The starting design is a 64-residue minibinder set against a cyanovirin-N domain-containing protein from Petromyces alliaceus. The structures and binding effects described here all come from computational prediction, with no laboratory test behind them.

Target sequence: MRPVNLARAAMVTWALQFGSAVAAERTNWKVEVFLDDLCEQSTGVWIDNHKSGCERLDSLPDIRSIKATGDDLNARCGWNVFACENTECQKGWELQKDICLRVGVGDLKDAIKSYIVVETPCV

Starting binder sequence: MRFIRRIGELELYEEIYPAASPGPPNYLVVYKIFDPETGEMLGMFWTDREDAIEAAERLLRRRQ

Structure prediction before any mutation:
């Protein structure tokens, strides 16, 4: 009969020994867009656990703010999310986890027209 | 993240991400501006290097 405490200790030691080198699966990201400046009136939401291409938002007029959430935002081996001023994801702002970004802040002068989610490096 | 050049007191950096699409190019190149005085990236990004340089130059003029 295997001792339960010994097996648990071996599994914990194994995981700790290799955890820093393991390519961990990233958790879900969520990007949400809003009609108001305060990220309250949702008009679009996307959730996934893989990087995106450039996701166009031009079918949703009058987007005033955007927010990205998820445990792995802005973390090593996680996600970065860019809110873009054009439909081609060529310029804009990096979103900070859980922080509402509205148009007109920090030279974000145009409407939010696309977003892109990228993987951050694990090393 | 790779240092590209100084622009006045600001610094231009390049970051390369694997592209979501499998075809060439297989990567996305992003330019960012760092302010050594605050120790922070400024939040903005561009995919065109010359656009990022021009934006940094505009920021420097506004701070004068």
């Amino acid at each position: 009969m295997r001792p339960v405490n010994l097996a648990r200790a071996a599994m914990v030691t194994w995981a700790l020994q290799f955890g820093s080198a393991v390519a961990a699966e990233r958790t879900n990201w969520k990007v949400e867009v809003f009609l108001d400046d305060l990220c309250e009136q949702s008009t679009g939401v996307w959730i996934d656990n893989h990087k995106s291409g450039c996701e166009r938002l031009d079918s949703l007029p009058d987007i005033r703010s955007i927010k990205a959430t998820g445990d792995d935002l802005n973390a090593r081996c996680g996600w970065n999310v860019f809110a873009c001023e054009n439909t081609e994801c060529q310029k804009g702002w990096e979103l900070q986890k859980d922080i509402c970004l509205r148009v007109g802040v920090g030279d974000l002068k145009d409407a939010i027209k696309s977003y892109i989610v990228v993987e951050t490096p694990c090393v | 993240m790779r240092f590209i050049r100084r622009i006045g007191e600001l610094e231009l950096y390049e970051e390369i991400y694997p592209a979501a699409s499998p075809g060439p190019p297989n990567y996305l190149v992003v330019y960012k501006i760092f302010d050594p005085e605050t120790g922070e990236m400024l939040g903005m990004f561009w995919t065109d290097r010359e656009d990022a340089i021009e934006a940094a130059e505009r920021l420097l003029r506004r701070r004068q």

The binder meets the target with its second and third strands and nearby loops. Its loop from G43 to T47 runs along target residues Q90 to E94, making backbone hydrogen bonds, while binder M44 lies against target W93 and binder W46 against target K91. From the same loop, F45 reaches target F82, C84 and the stretch from C89 to W93. On the strands, binder Y17, V30 and K32 also touch target F82. Binder A19 and A20 sit by the target loop containing K51, and salt bridges join binder K32 to target E94 and binder R62 to target D107.

Each variant is made from the best design so far, called the baseline, and compared with it.

## Variant 1: A to G at position 20

In the presence of A to G at position 20, predicted binding to the target is diminished. In the baseline, this loop alanine rests against target K51 and S52, whereas glycine only grazes K51. The methyl group probably supplies a small but useful contact, and glycine may also make the loop more flexible and costlier to order. A20 stays.

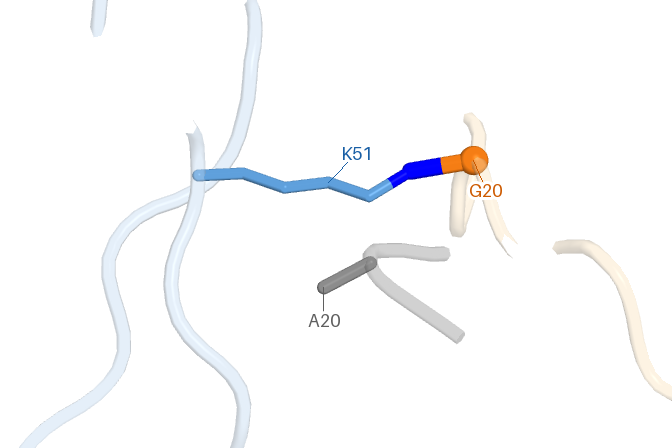
A to G at position 20 beside target K51, with the old binder laid onto the new pose; in the close-ups, the old side chain is gray, the new one orange and target residues blue. Here and below, any dashes link polar atoms that lie close in one sampled model; the description keeps to bonds found in a majority of the models.

## Variant 2: Y to W at position 17

With Y to W at position 17, interaction with the target is expected to be strongly disfavoured. Y17, on the second strand, lies against target F82 and V118 and forms a hydrogen bond with target N80. The tryptophan variant has no reliable pose, so its contacts cannot be read. Its larger ring system may fit poorly, and it lacks the tyrosine hydroxyl.

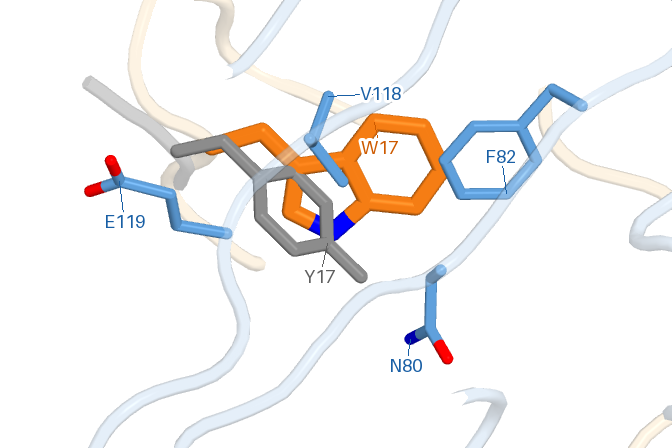
Y to W at position 17, laid onto the baseline pose, with target N80, F82, V118 and E119.

## Variant 3: F to L at position 45

Following F to L at position 45, the modelled complex shows severely impaired binding. The phenylalanine ring occupies a site bordered by target F82, C84 and C89 to W93, and its backbone hydrogen-bonds to that of target G92. With leucine, the binder cannot be placed with confidence. Leucine is hydrophobic too, but smaller and branched, which suggests that the site needs the breadth of a flat ring.

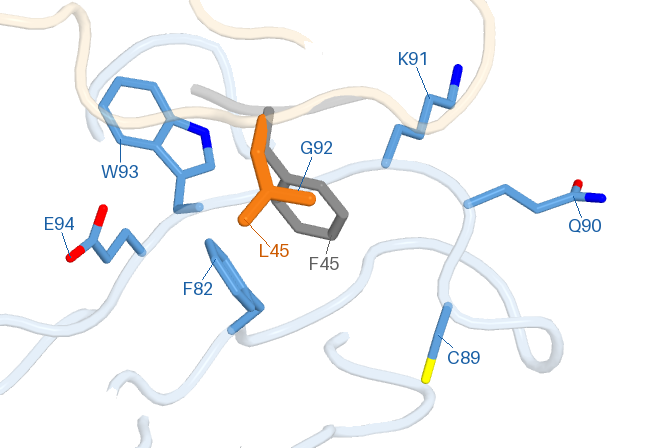
F to L at position 45, laid onto the baseline pose, with target F82 and C89 to E94.

## Variant 4: Y to N at position 17

In predicted binding, the variant with Y to N at position 17 is greatly impaired. No dependable pose emerges to replace the tyrosine's contacts with target N80, F82 and V118. Asparagine can form hydrogen bonds, but it is probably too short to reach N80 and offers little nonpolar surface to the other two. The starting design remains the baseline.

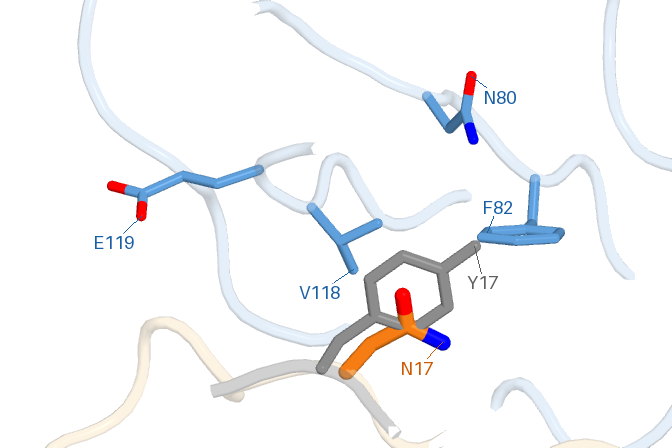
Y to N at position 17, with target N80, F82, V118 and E119.

## Variant 5: L to F at position 28

With L to F at position 28, the computed association with the target is stronger than in the baseline. L28, on the third strand, only brushes target I116 and V118. Phenylalanine settles against both and also reaches target F82, apparently covering a hydrophobic patch that leucine leaves underused. Elsewhere, binder K32 loses its contact with F82, and binder E15 comes close to the like-charged target E94, but neither change cancels the gain. F28 is carried forward.

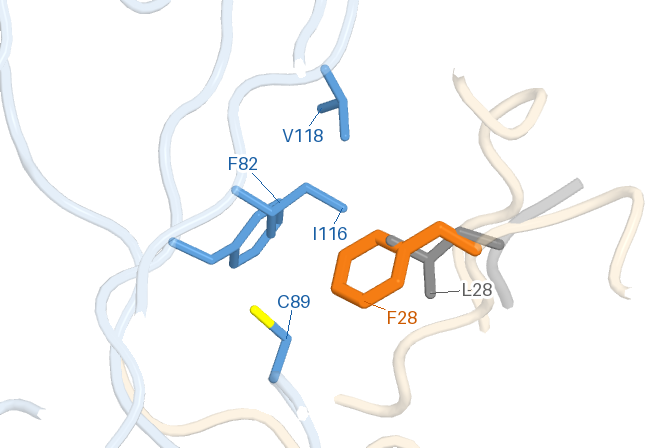
L to F at position 28, with target F82, C89, I116 and V118.

## Variant 6: S to D at position 21

Set against the baseline, S to D at position 21 has the advantage in predicted binding. Neither serine nor aspartate at this loop position makes a lasting contact with the target, so the contacts do not explain the gain. An effect on loop shape or overall charge is possible but unproven. D21 joins F28 in the baseline.

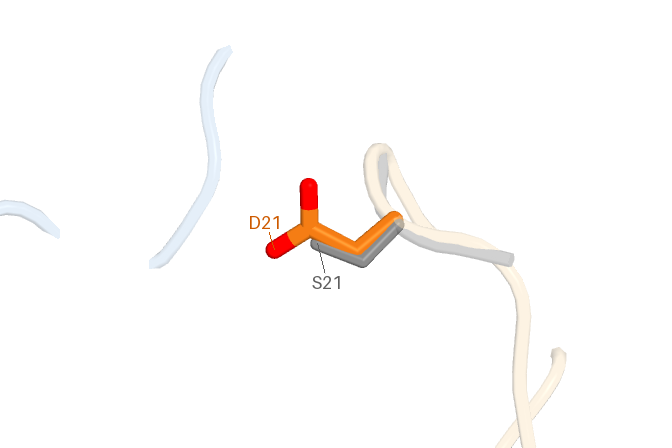
S to D at position 21, with no target residue near enough to be drawn.

## Variant 7: F to Y at position 28

In the presence of F to Y at position 28, predicted binding appears essentially unaffected. Tyrosine keeps the ring contacts with target F82, I116 and V118, and it also touches target C89 and hydrogen-bonds to its backbone. The new bond may only repay the cost of taking a hydroxyl out of water. Either ring seems to suit the patch, and the baseline keeps F28.

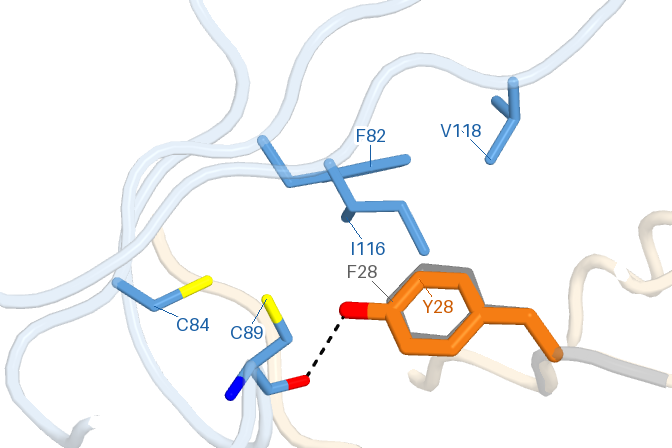
F to Y at position 28, with target F82, C84, C89, I116 and V118.

## Variant 8: K to S at position 32

Under K to S at position 32, interaction with the target is predicted to be disfavoured. The lysine extends from the third strand to form a salt bridge with target E94, while the short, neutral serine makes no consistent target contact. Binder E15 is no longer close to E94, yet relief from that like-charge pairing evidently does not compensate. A long, positive side chain seems useful here, and K32 stays.

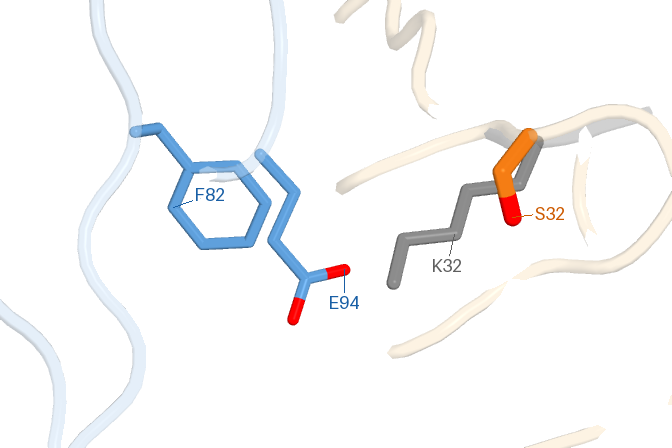
K to S at position 32, with target F82 and E94.

## Variant 9: Y to F at position 17

Following Y to F at position 17, the complex shows impaired binding in the prediction. Phenylalanine still lies against target F82 and V118, but the hydrogen bond to target N80 is gone. Because only the hydroxyl is removed, this replacement points to a real contribution from that group. Together with the heavier losses for tryptophan and asparagine, it suggests that a ring of this size supports the pose and the hydroxyl adds to it. Y17 stays.

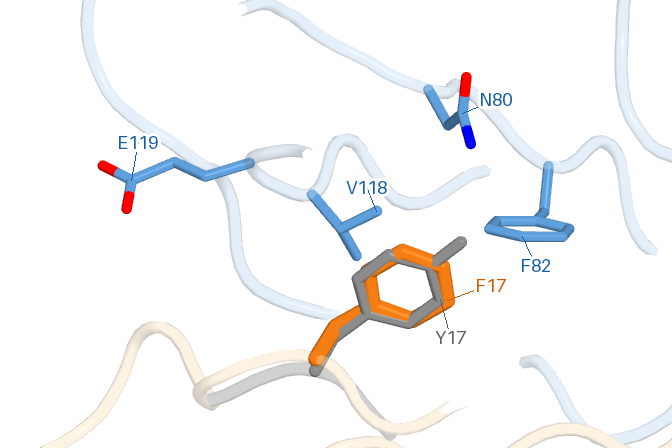
Y to F at position 17, with target N80, F82, V118 and E119.

## Variant 10: F to Y at position 45

As far as computed binding goes, the variant with F to Y at position 45 is heavily impaired. Tyrosine retains the backbone bond to target G92 and much of the packing, and it gains a hydrogen bond to the backbone of target C89. However, it loses contact with target C84, and the salt bridge between binder R62 and target D107 disappears. The site may be too snug to take a hydroxyl without displacing the ring. An addition tolerated at position 28 is thus costly here, and F45 stays.

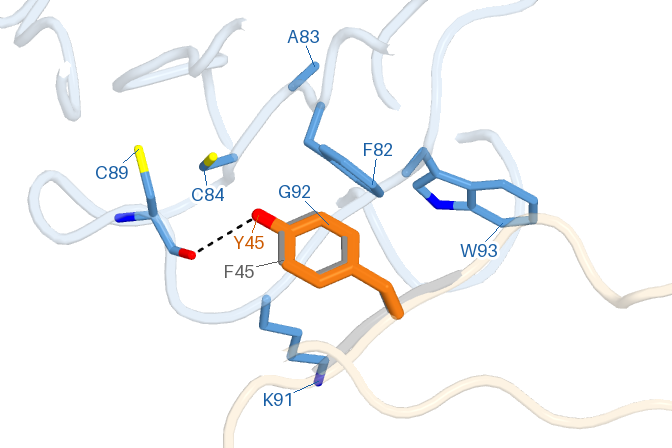
F to Y at position 45, with target F82, A83, C84, C89, K91, G92 and W93.

## Variant 11: K to R at position 32 and M to Q at position 44

With K to R at position 32 and M to Q at position 44, the modelled association is stronger than in the baseline. Arginine preserves the salt bridge with target E94 and also packs against that residue. In the loop, glutamine keeps methionine's contact with target W93, and its amide adds a hydrogen bond to target D107.

Elsewhere, binder F45 gains contact with target C89, and binder E15 is no longer near target E94. Binder V30 loses contact with target F82, and the salt bridge from binder R62 to D107 is lost, so that bridge seems dispensable in this setting. Both replacements make chemical sense beside acidic residues, but neither is tested alone, and the gain belongs to the pair. R32 and Q44 enter the baseline.

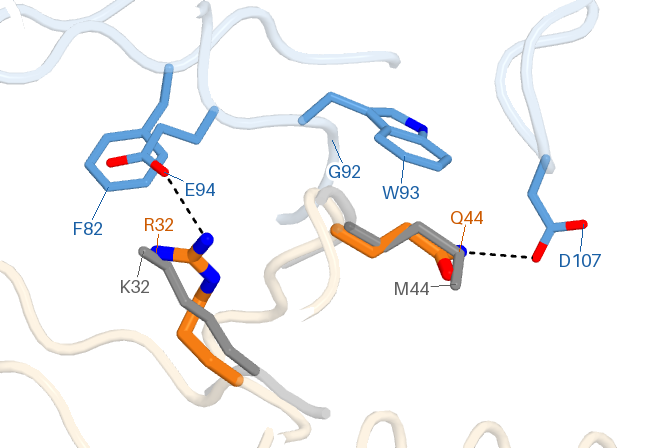
K to R at position 32 and M to Q at position 44, with target F82, G92, W93, E94 and D107.

## Variant 12: F to S at position 28

Between F to S at position 28 and the baseline, predicted binding favours the baseline by a wide margin. Serine gives up the ring's contacts with target F82, I116 and V118 and makes no stable ones of its own. Binder A20 also loses its packing on target K51 and S52, hinting that the disturbance spreads. The results at position 28 fit a patch that rewards nonpolar bulk, with the aromatic rings doing best.

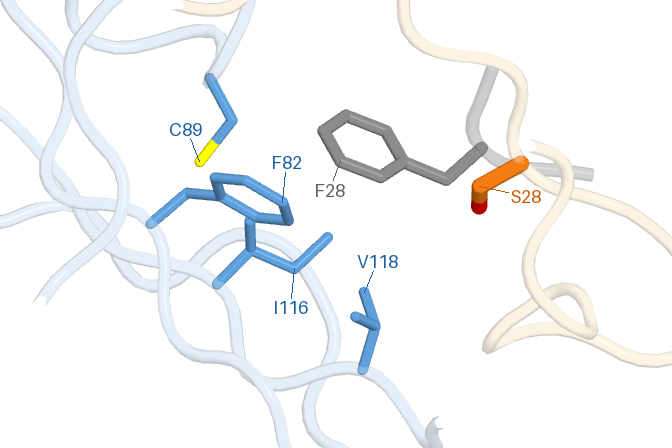
F to S at position 28, with target F82, C89, I116 and V118.

## Variant 13: T to L at position 47

In the presence of T to L at position 47, computed binding is sharply diminished. The loop residue T47 packs against target Q90 and hydrogen-bonds to its backbone through both main chain and side chain. The leucine variant yields no trustworthy pose. Leucine has no hydroxyl to offer, and its greater bulk may prevent the two backbones from approaching closely. T47 stays.

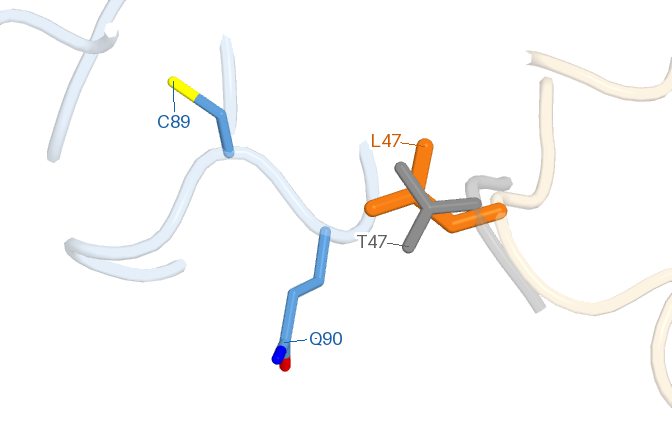
T to L at position 47, with target C89 and Q90.

## Variant 14: Q to Y at position 44 and F to Q at position 45

Under Q to Y at position 44 together with F to Q at position 45, interaction is predicted to be strongly disfavoured. In the baseline, Q44 engages target W93 and D107, while F45 fills the site beside target F82. The variant's placement is too uncertain to show new contacts. Losing the ring at 45 could be sufficient, given the earlier leucine result, but the effect of tyrosine at 44 cannot be separated out. Neither replacement is kept.

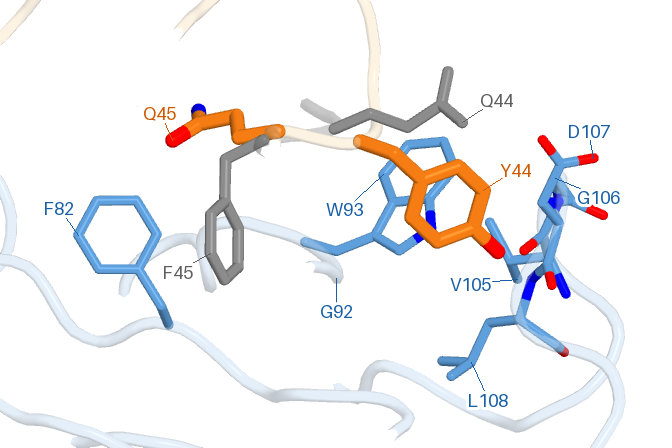
Q to Y at position 44 and F to Q at position 45, laid onto the baseline pose, with target F82, G92, W93 and V105 to L108.

## Variant 15: F to L at position 45

Following F to L at position 45, now in the baseline carrying F28, D21, R32 and Q44, the modelled complex shows severely impaired binding. As in the starting design, exchanging the ring that spans target F82, C84 and C89 to W93 for leucine leaves no credible pose. The improvements made elsewhere apparently cannot stand in for this packing.

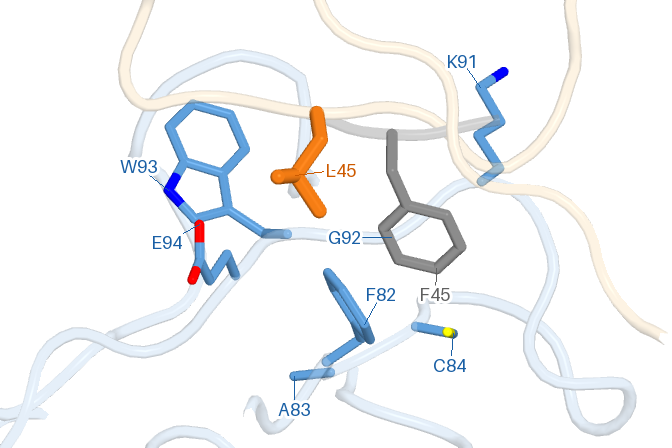
F to L at position 45, with target F82, A83, C84 and K91 to E94.

## Variant 16: F to N at position 45

In terms of expected binding, the variant with F to N at position 45 is greatly impaired. Its pose is unresolved, so no new contacts can be assigned. A small polar amide would probably leave the phenylalanine site underfilled and pay to shed its water. Since smaller side chains and the larger tyrosine all fare badly, the site seems to select for both size and nonpolar character. F45 stays.

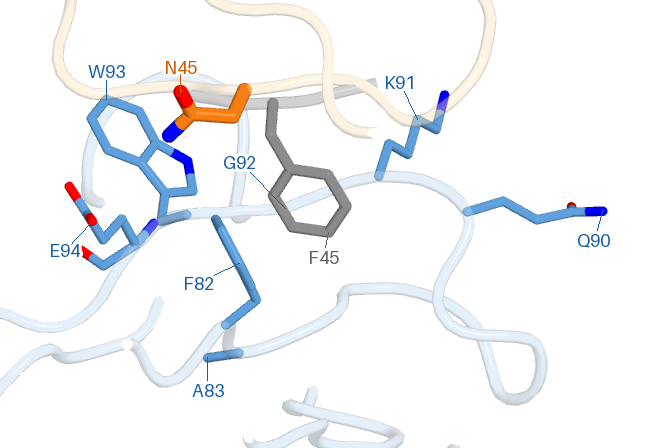
F to N at position 45, laid onto the baseline pose, with target F82, A83 and Q90 to E94.

## The final design and what the target favours

The best design overall is variant 11, which carries S to D at position 21, L to F at position 28, K to R at position 32 and M to Q at position 44. It is predicted to bind far better than the starting design, and its interface is modelled with confidence.

Final binder sequence: MRFIRRIGELELYEEIYPAADPGPPNYFVVYRIFDPETGEMLGQFWTDREDAIEAAERLLRRRQ

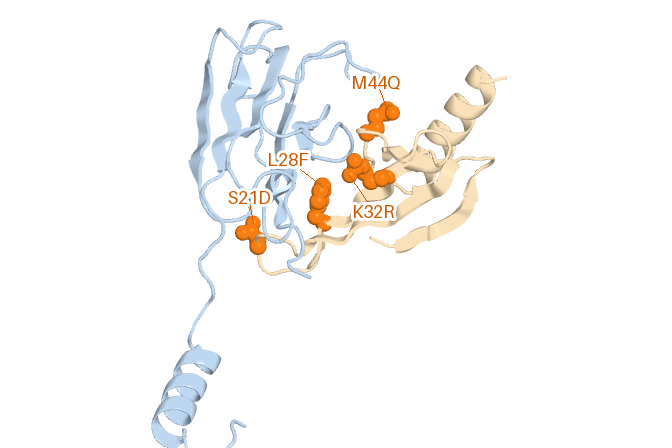
The whole final complex, with the target in pale blue, the binder in pale orange and the side chains that differ from the start as orange spheres.

The predictions favour a binder that gathers aromatic rings around target F82. Position 45 calls for phenylalanine, with no tested substitute tolerated. Position 17 prefers tyrosine, which combines packing on target F82 and V118 with a hydrogen bond to target N80. Position 28 takes phenylalanine or tyrosine over target I116 and V118.

Around these rings, the predictions favour keeping the backbone pairing with target Q90, G92 and E94, with threonine at position 47. They also favour a long, positive side chain at 32 facing target E94, best as arginine paired with glutamine at 44, which reaches target D107. Alanine at 20 is preferred to glycine, and aspartate at 21 helps for reasons the contacts do not reveal.

The changes to avoid are small polar residues in place of the rings, tryptophan at 17, leucine at 45 or 47, and loss of the charge at 32. An added hydrogen bond is no guarantee of improvement: tyrosine gains one to target C89 from either position 28 or 45, yet predicted binding is about level in the first case and far weaker in the second.